Designing a minibinder against a Lactococcus DUF5082 domain-containing protein

The target sequence, which may be a single domain of the protein: MQRDRSADQRLELNRLISYKENQLDEFSQEKKNIQRQIEAYQNQMNHLFREEEETYYQAEQGGQKLGWSAETFREVRREIQNVSERQLGQLEQDYRNESNRIQEEIEMTHQERNQLPWD

The starting binder: MEELKERLRKLAEEIGDPKIEGAAEGAIEKVEILGYSEERAEKNLELFISALEVIKADRKARQ

In silico complex, binder last:
């Protein structure tokens, strides 16, 4: 009984495409999860720094002198904001680069499959 | 609580930036002087420690 080798190769390539499409889905979900974690961290830090500024202002209005200045606190806040923004930018860049790479592999695999002779 | 204050001081020293060391001491002074509950004080110190850990890692990566 003669078997069509293109049928076996076509099946293998279809399985590879499905595998890579699943990788894209997993990558997308992982990126969203990490993005949510970074954004939640940003919100927590913004809340902390706002509370610190309000507390510092009220303590000074009440005549109490704290041992550090609002300027040093603002510099820490600014640096954290810059780091978080860089993390989000790097995450988006890494996701786009890897997603594009996998999509190119899928396209190449489609082309290889489509070049196979039928029966 | 004293464990968190000690950890924050050590982390600020490891970074070695006088402004960050001042901010760390300010954070400790605030929770000690302004009557924070133990739970609120611990949350505040943990978040500030997290902030300094992020800054430390970022500065190291950029060198």
């Amino acid at each position: 009984m003669q078997r069509d080798r293109s049928a076996d190769q076509r099946l293998e390539l279809n399985r590879l495409i499905s595998y890579k499409e699943n990788q894209l889905d997993e990558f997308s979900q992982e990126k969203k999860n990490i993005q949510r974690q970074i954004e939640a961290y940003q919100n927590q830090m913004n809340h902390l720094f706002r509370e610190e500024e309000e507390t510092y202002y009220q303590a000074e209005q009440g005549g109490q002198k704290l041992g550090w200045s609002a300027e040093t606190f603002r510099e820490v806040r600014r640096e954290i904001q810059n780091v978080s923004e860089r993390q989000l930018g790097q995450l988006e860049q890494d996701y786009r680069n890897e997603s594009n790479r996998i999509q190119e592999e899928i396209e190449m695999t489609h082309q290889e499959r489509n070049q196979l002779p039928w029966d | 609580m004293e464990e968190l204050k000690e950890r924050l001081r050590k982390l600020a020293e490891e970074i070695g930036d006088p402004k960050i060391e001042g901010a760390a001491e300010g954070a400790i002074e605030k929770v000690e002087i302004l009557g924070y509950s133990e739970e609120r004080a611990e949350k505040n110190l943990e978040l500030f420690i997290s902030a300094l850990e992020v800054i430390k890692a970022d500065r190291k990566a950029r060198q």

Every structure and binding change described here is a computed prediction, not a measurement.

1. Should I expect the binder changes D58W and R59Y to boost binding? Result: No, expect a steep decline from the parent, the best design so far. In the parent's third helix, D58 forms a salt bridge with target R86 and leans on target V83, while R59 pairs with target E79. Aromatic rings can make neither charge pair, which may explain the loss. The mutant cannot be placed reliably on the target, and the parent stays.

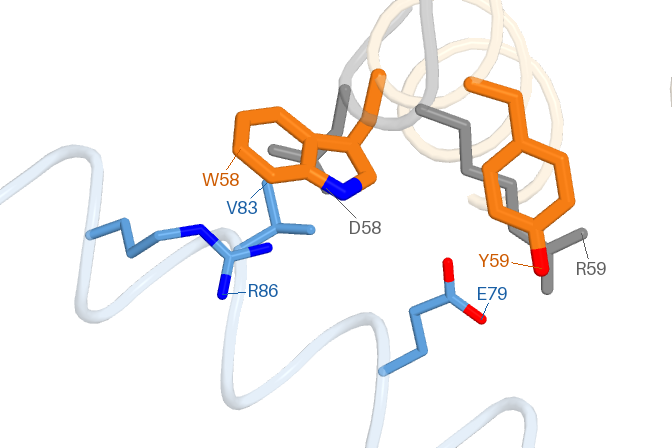
D58W and R59Y near target E79, V83 and R86, with the mutant laid onto the parent's pose, old side chains in gray, new ones in orange and target residues in blue. Here and below, any dashes link polar atoms that lie close in one sampled model; only those that persist from model to model count as bonds in the text.

2. Is the binder predicted to bind better with G26F and A51Y? Result: No, worse. Binder G26, in the second helix, hydrogen-bonds through its backbone to target W68, and binder A51, in the third, rests against target I80. Both small residues become large rings, so crowding at either site is plausible, though the mutant's position is too uncertain to show it. Neither change is kept.

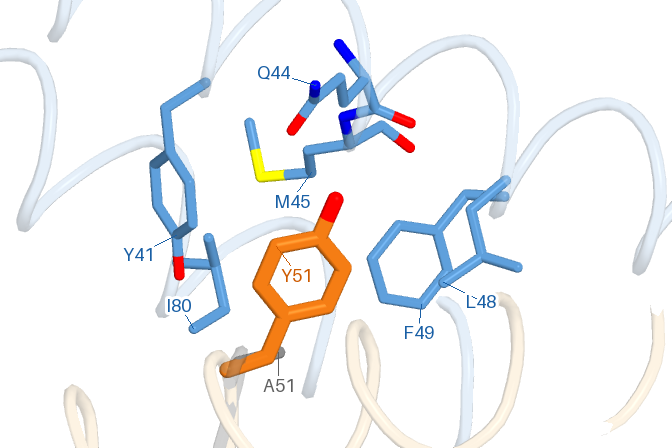
A51Y among target Y41, Q44, M45, L48, F49 and I80.

3. Do E29D and I55V make this a better binder in the prediction? Result: No, a worse one. Binder E29 lies against target L66 and hydrogen-bonds to the backbone of G67 in the same loop, while binder I55 covers target E79 and I80. Each replacement is one carbon shorter and may fall short of its partners, but no dependable model of the complex emerges. The parent stands.

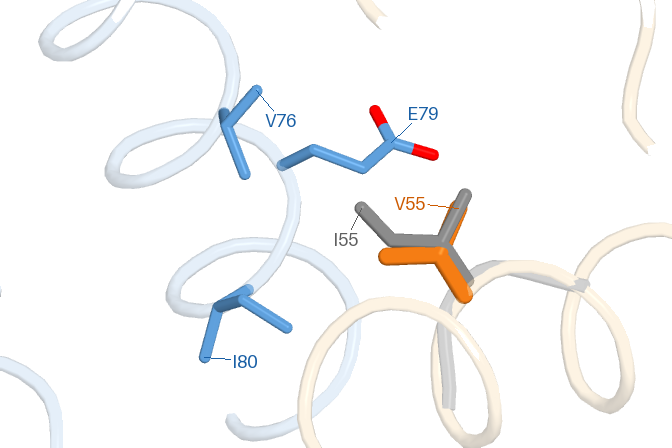
I55V beside target V76, E79 and I80.

4. After N44L and F48W, is the binder expected to bind more or less avidly? Result: Apparently neither; binding looks unchanged. In the third helix, binder N44 only grazes target L48 and E52, whereas leucine settles against E52. The tryptophan at binder 48 keeps phenylalanine's contact with target V76 and extends to F49 and F73. Binder K30 gains a hydrogen bond to the target E52 backbone, but binder E29 slips off target L66. The extra contact brings no net predicted benefit, so the parent remains.

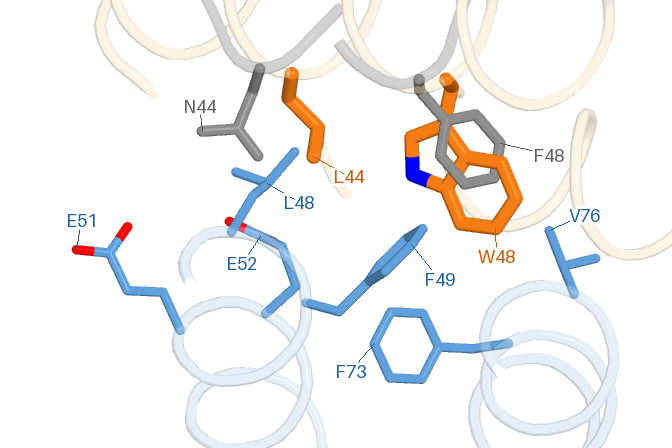
F48W and N44L with target L48, F49, E51, E52, F73 and V76.

5. What are N44W, V54L and I55R likely to do to binding? Result: Likely diminish it greatly. Binder V54 nestles among target Y41, I80 and V83, and binder I55 also meets I80. Enlarging one and charging the other could spoil this nonpolar patch, and tryptophan adds considerable bulk at the lightly engaged binder position 44. With the mutant's placement unresolved, the cause stays open, and all three are dropped.

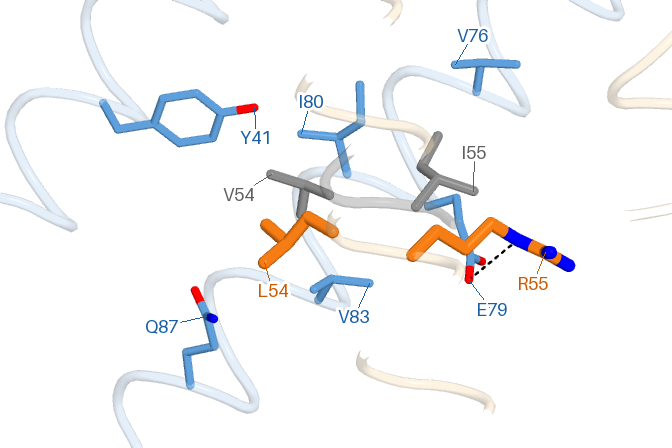
V54L and I55R near target Y41, V76, E79, I80, V83 and Q87.

6. Does the G26D, R59S mutant gain or lose predicted affinity? Result: It loses affinity. Aspartate puts a negative charge where the binder's glycine approaches target W68, and serine cannot replace the salt bridge from binder R59 to target E79. Either could be costly, and the prediction offers no trustworthy arrangement to tell them apart. The parent is retained.

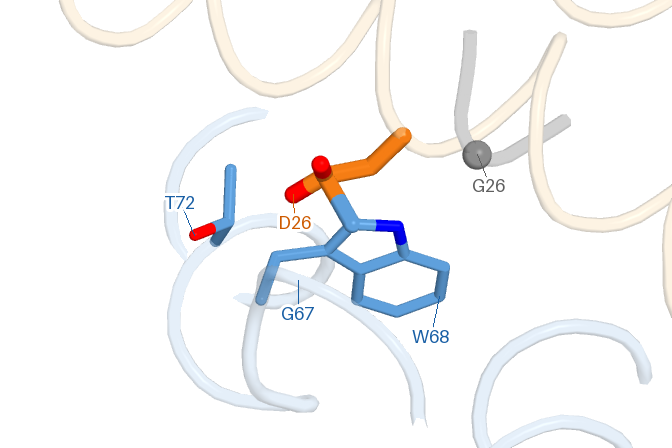
G26D beside target G67, W68 and T72.

7. Should I expect K19L, E29A, D58S and R59M to boost binding? Result: No, expect a large decline. Binder K19, D58 and R59 form salt bridges with target E75, R86 and E79 respectively, and binder E29 holds the target loop at L66 and G67. All four become uncharged, which probably removes too much polar pairing at once. The mutant finds no convincing position and is set aside.

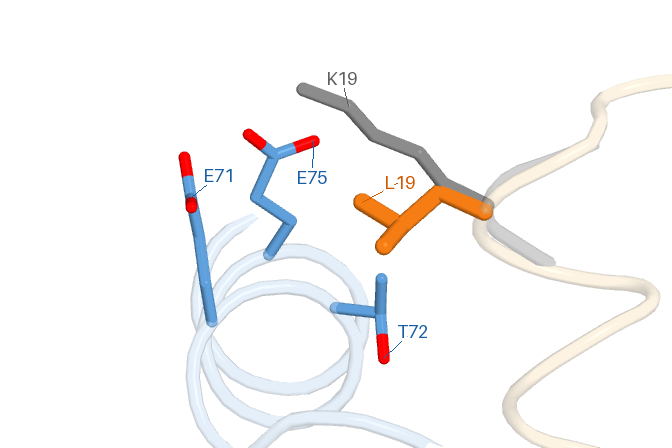
K19L near target E71, T72 and E75, with the mutant laid onto the parent's pose.

8. Is the binder predicted to bind better with E25Q, G26P, L34D and D58E? Result: No, worse. Binder E25 only brushes target W68, as binder L34 does target T55 and Q64. Proline at binder 26 may distort the helix where its backbone bonds to W68, and glutamate at binder 58 keeps the charge facing target R86 but lengthens its reach. The modelled complex is too doubtful to single out a cause, and the parent stays.

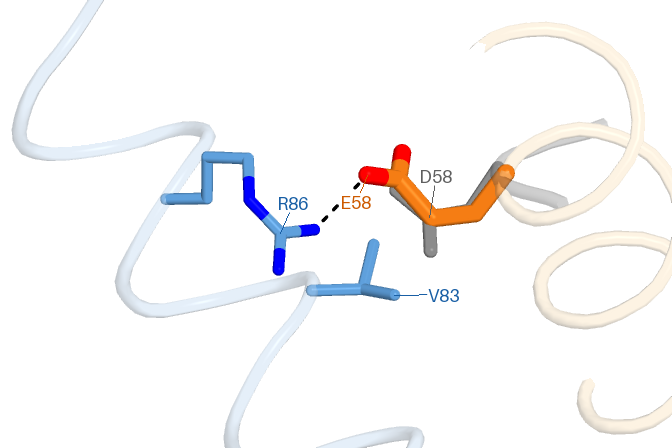
D58E next to target V83 and R86.

9. Do G26H and N44L make this a better binder in the prediction? Result: Yes, they do. Binder H26 lies against target W68 and T72 and hydrogen-bonds to T72, and binder L44 again meets target E52. Binder A23 now reaches T72, and binder K30 adds hydrogen bonds to target T55 and the E52 backbone, although binder E29 releases the loop. Histidine's compact, polar ring may suit a site with both aromatic and hydroxyl partners, but neither change is tested alone. This mutant becomes the parent.

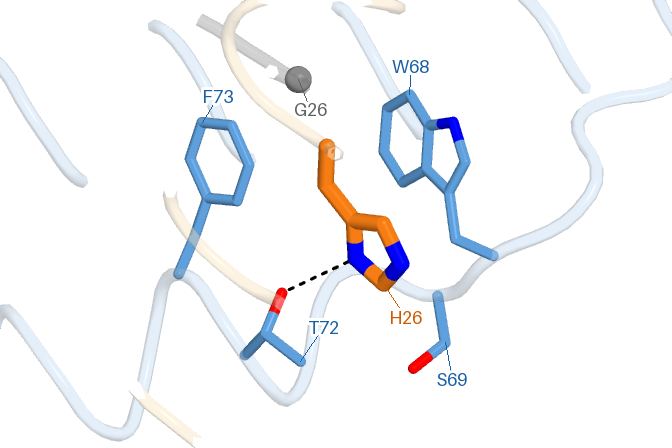
G26H with target W68, S69, T72 and F73.

10. After K30A, I33V and L52Y, is the binder expected to bind more or less avidly? Result: More avidly, it seems. Binder K30 gives up its bonds to target E52 and T55 and its contact with W68 and F73, leaving an alanine that just skims target Y56. Binder V33 keeps isoleucine's contact with target L66, and binder Y52 reaches target V76, where leucine had no lasting partner.  Binder H26, A27 and E29 gain contact with target G67, W68 and L66 respectively, while binder A23, L34 and F48 lose T72, A59 and F49. A closer fit to the loop may outweigh the losses. All three changes carry forward.

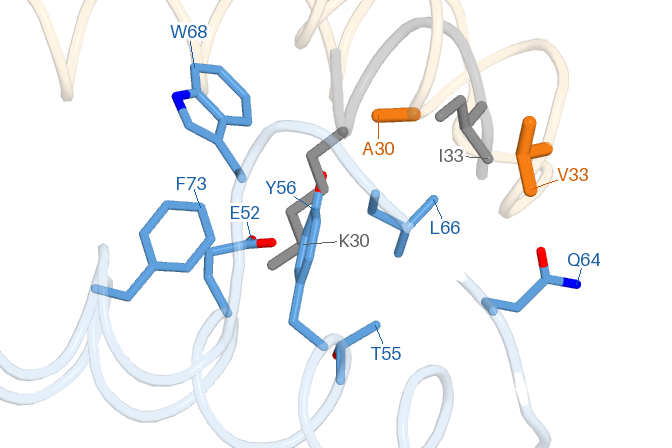
K30A and I33V among target E52, T55, Y56, Q64, L66, W68 and F73.

11. What are R40I and A51V likely to do to binding? Result: Likely diminish it sharply. In this parent, binder R40 forms a salt bridge with target E52, which isoleucine cannot do. Binder A51 fits against target F49 and I80, where even valine may be too big. These remain inferences because the mutant's placement is unreliable, and the parent is kept.

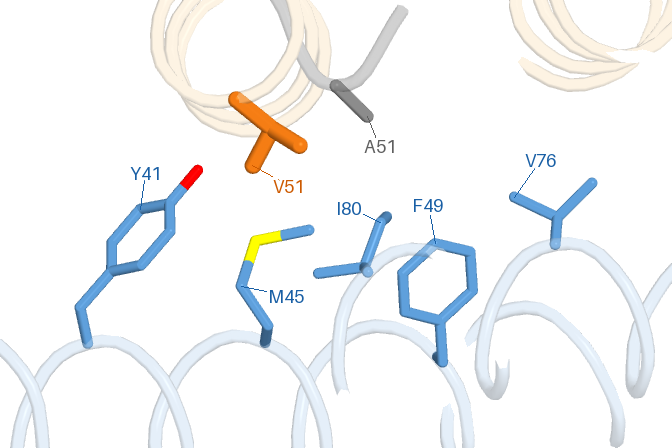
A51V among target Y41, M45, F49, V76 and I80.

12. Does the E29Y, D58W mutant gain or lose predicted affinity? Result: It loses a great deal. Binder E29 once more hydrogen-bonds to the target G67 backbone in the parent, and binder D58 pairs with target R86. Large rings probably cannot reproduce these polar links, and no credible bound arrangement appears. Both changes are discarded.

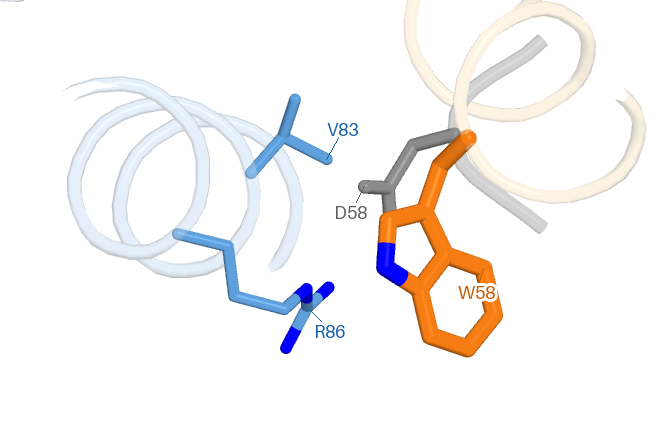
D58W near target V83 and R86, with the mutant laid onto the parent's pose.

13. Should I expect A30F, A51Q, D58E and R62H to boost binding? Result: No, expect a severe decline. Phenylalanine adds bulk near target Y56, and glutamine brings a longer, polar side chain to target F49 and I80. The other two changes alter the binder residues flanking target R86. Histidine might ease the repulsion between binder R62 and R86, but any benefit is hidden in a mutant that cannot be positioned with certainty. The parent holds.

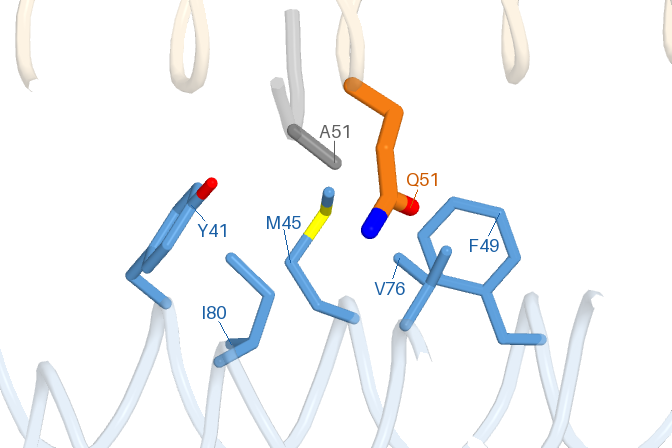
A51Q among target Y41, M45, F49, V76 and I80, with the mutant laid onto the parent's pose.

14. Is the binder predicted to bind better with A27P, V33S and Y36F? Result: No, much worse. In the parent, binder A27 touches target W68 and binder V33 touches target L66. Y36, in a binder loop, lies along target E52 and T55 and hydrogen-bonds to E52, which phenylalanine has no hydroxyl to do. None of the replacements keeps a consistent contact. Binder L44 and F48 also leave W68, and binder H26 leaves target G67. New contacts from F48 to target F49 and F73, and from binder V54 to target V83, apparently cannot compensate. The mutant is dropped.

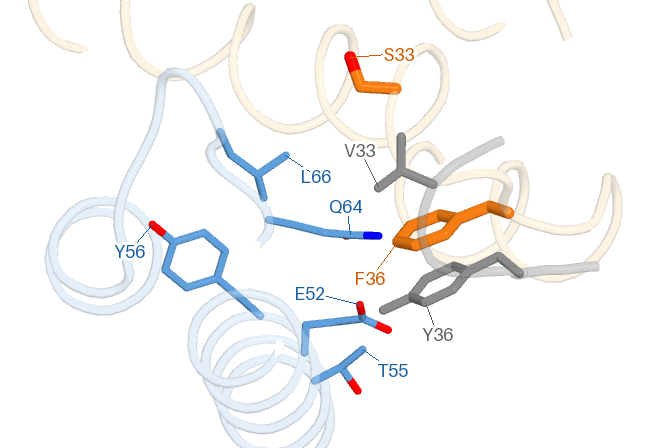
Y36F and V33S near target E52, T55, Y56, Q64 and L66.

15. Do H26N, F48W and K60E make this a better binder in the prediction? Result: No, a far worse one. Binder N26 still meets target G67 and W68 and adds a backbone hydrogen bond to G67. Binder W48 trades target W68 and T72 for F49 and F73, keeping V76, while binder position 60 stays clear of the target. Binder A27 loses W68 and binder R40 loses its bridge to target E52, though binder K19 gains one to target E75. Weaker contact with W68 may contribute, but the contacts do not fully explain so large a drop. The parent stays.

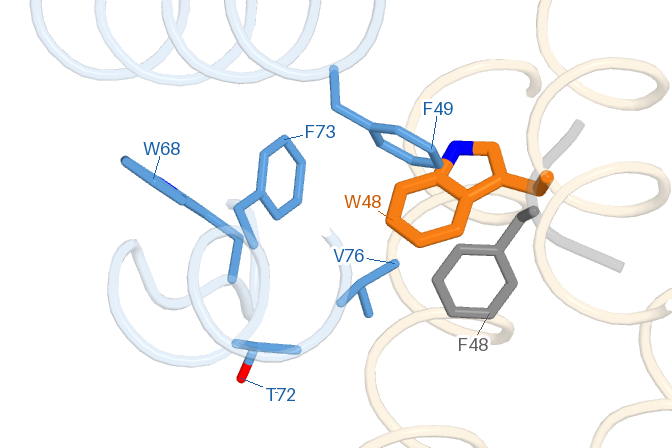
F48W with target F49, W68, T72, F73 and V76.

16. After A23P, H26S, R40K and E46R, is the binder expected to bind more or less avidly? Result: Much less avidly, it seems. Binder P23 meets target T72 and V76, where alanine only grazed W68, but proline may strain the helix. Binder S26 keeps target W68 and loses G67. Binder K40, though still positive, no longer bridges to target E52, and binder position 46 remains uninvolved. Binder A30 gains target Y56 and binder F48 gains target F49 and F73, apparently too little to offset this. Nothing carries forward.

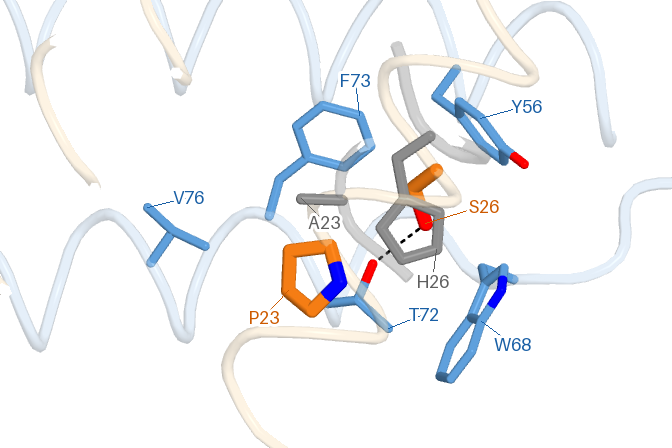
H26S and A23P near target Y56, W68, T72, F73 and V76, with the parent laid onto the mutant's pose.

17. What are E6K, K43R, S50N and E53Q likely to do to binding? Result: Likely enhance it. Binder S50 has only slight contact with target Y41 in the parent, whereas the longer asparagine hydrogen-bonds to Y41 and rests on target M45. Binder positions 6, 43 and 53 have no persistent partner before or after. S50N is the visible explanation, but E6K and E53Q also make the binder more positive toward a glutamate-rich target, so credit cannot be assigned. All four are kept.

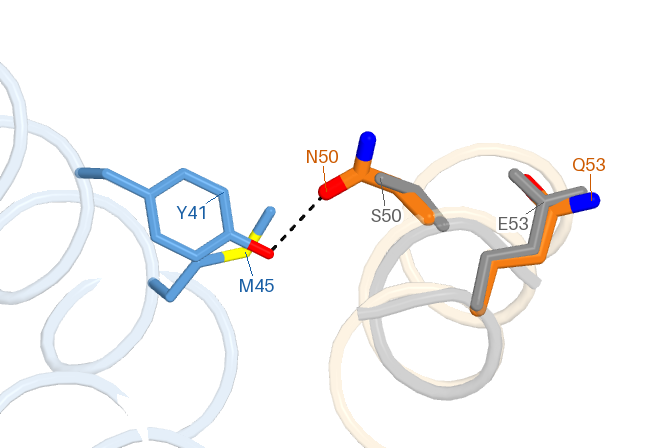
S50N and E53Q near target Y41 and M45.

Mutant 17 is the best design overall, with a confidently modelled interface and far better predicted binding than the start. It carries E6K, G26H, K30A, I33V, K43R, N44L, S50N, L52Y and E53Q.

Its sequence is: MEELKKRLRKLAEEIGDPKIEGAAEHAIEAVEVLGYSEERAERLLELFINAYQVIKADRKARQ

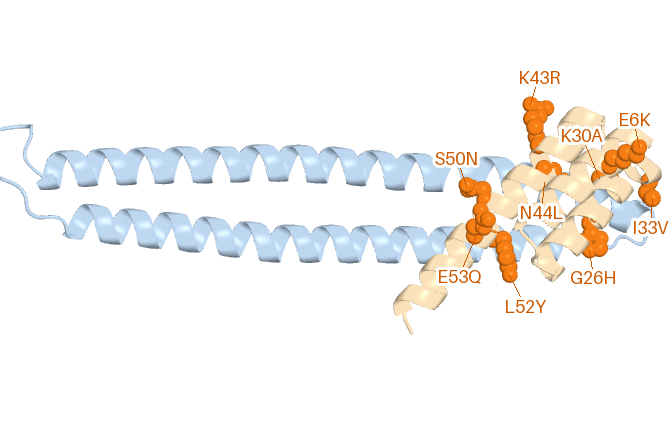
The whole final complex, with the target in pale blue, the binder in pale orange and side chains that differ from the start as orange spheres.

The predictions favor a binder that wraps target W68 and the loop around L66 and G67. Small alanines at binder 23 and 27, histidine at 26, leucine at 44 and phenylalanine at 48 surround W68. Binder V33 and L34 give L66 nonpolar partners, and binder E29 bonds to the G67 backbone.

Along the target helices, they favor modest nonpolar side chains, binder L47, A51, V54 and I55, over the patch formed by target Y41, M45, L48, F49 and I80. Polar partners complete the fit: binder Y36 and R40 for target E52, binder N50 for target Y41, and binder D58 for target R86. The bonds made by binder K30 appear dispensable.

Because changes came in groups, the cautions are inferences. The predictions disfavor enlarging binder A51, replacing E29, I55, D58 or R59, losing the bonds from Y36 and R40 to target E52, and putting proline in the second helix. They also give no reason to add large aromatic side chains merely to touch more of the target.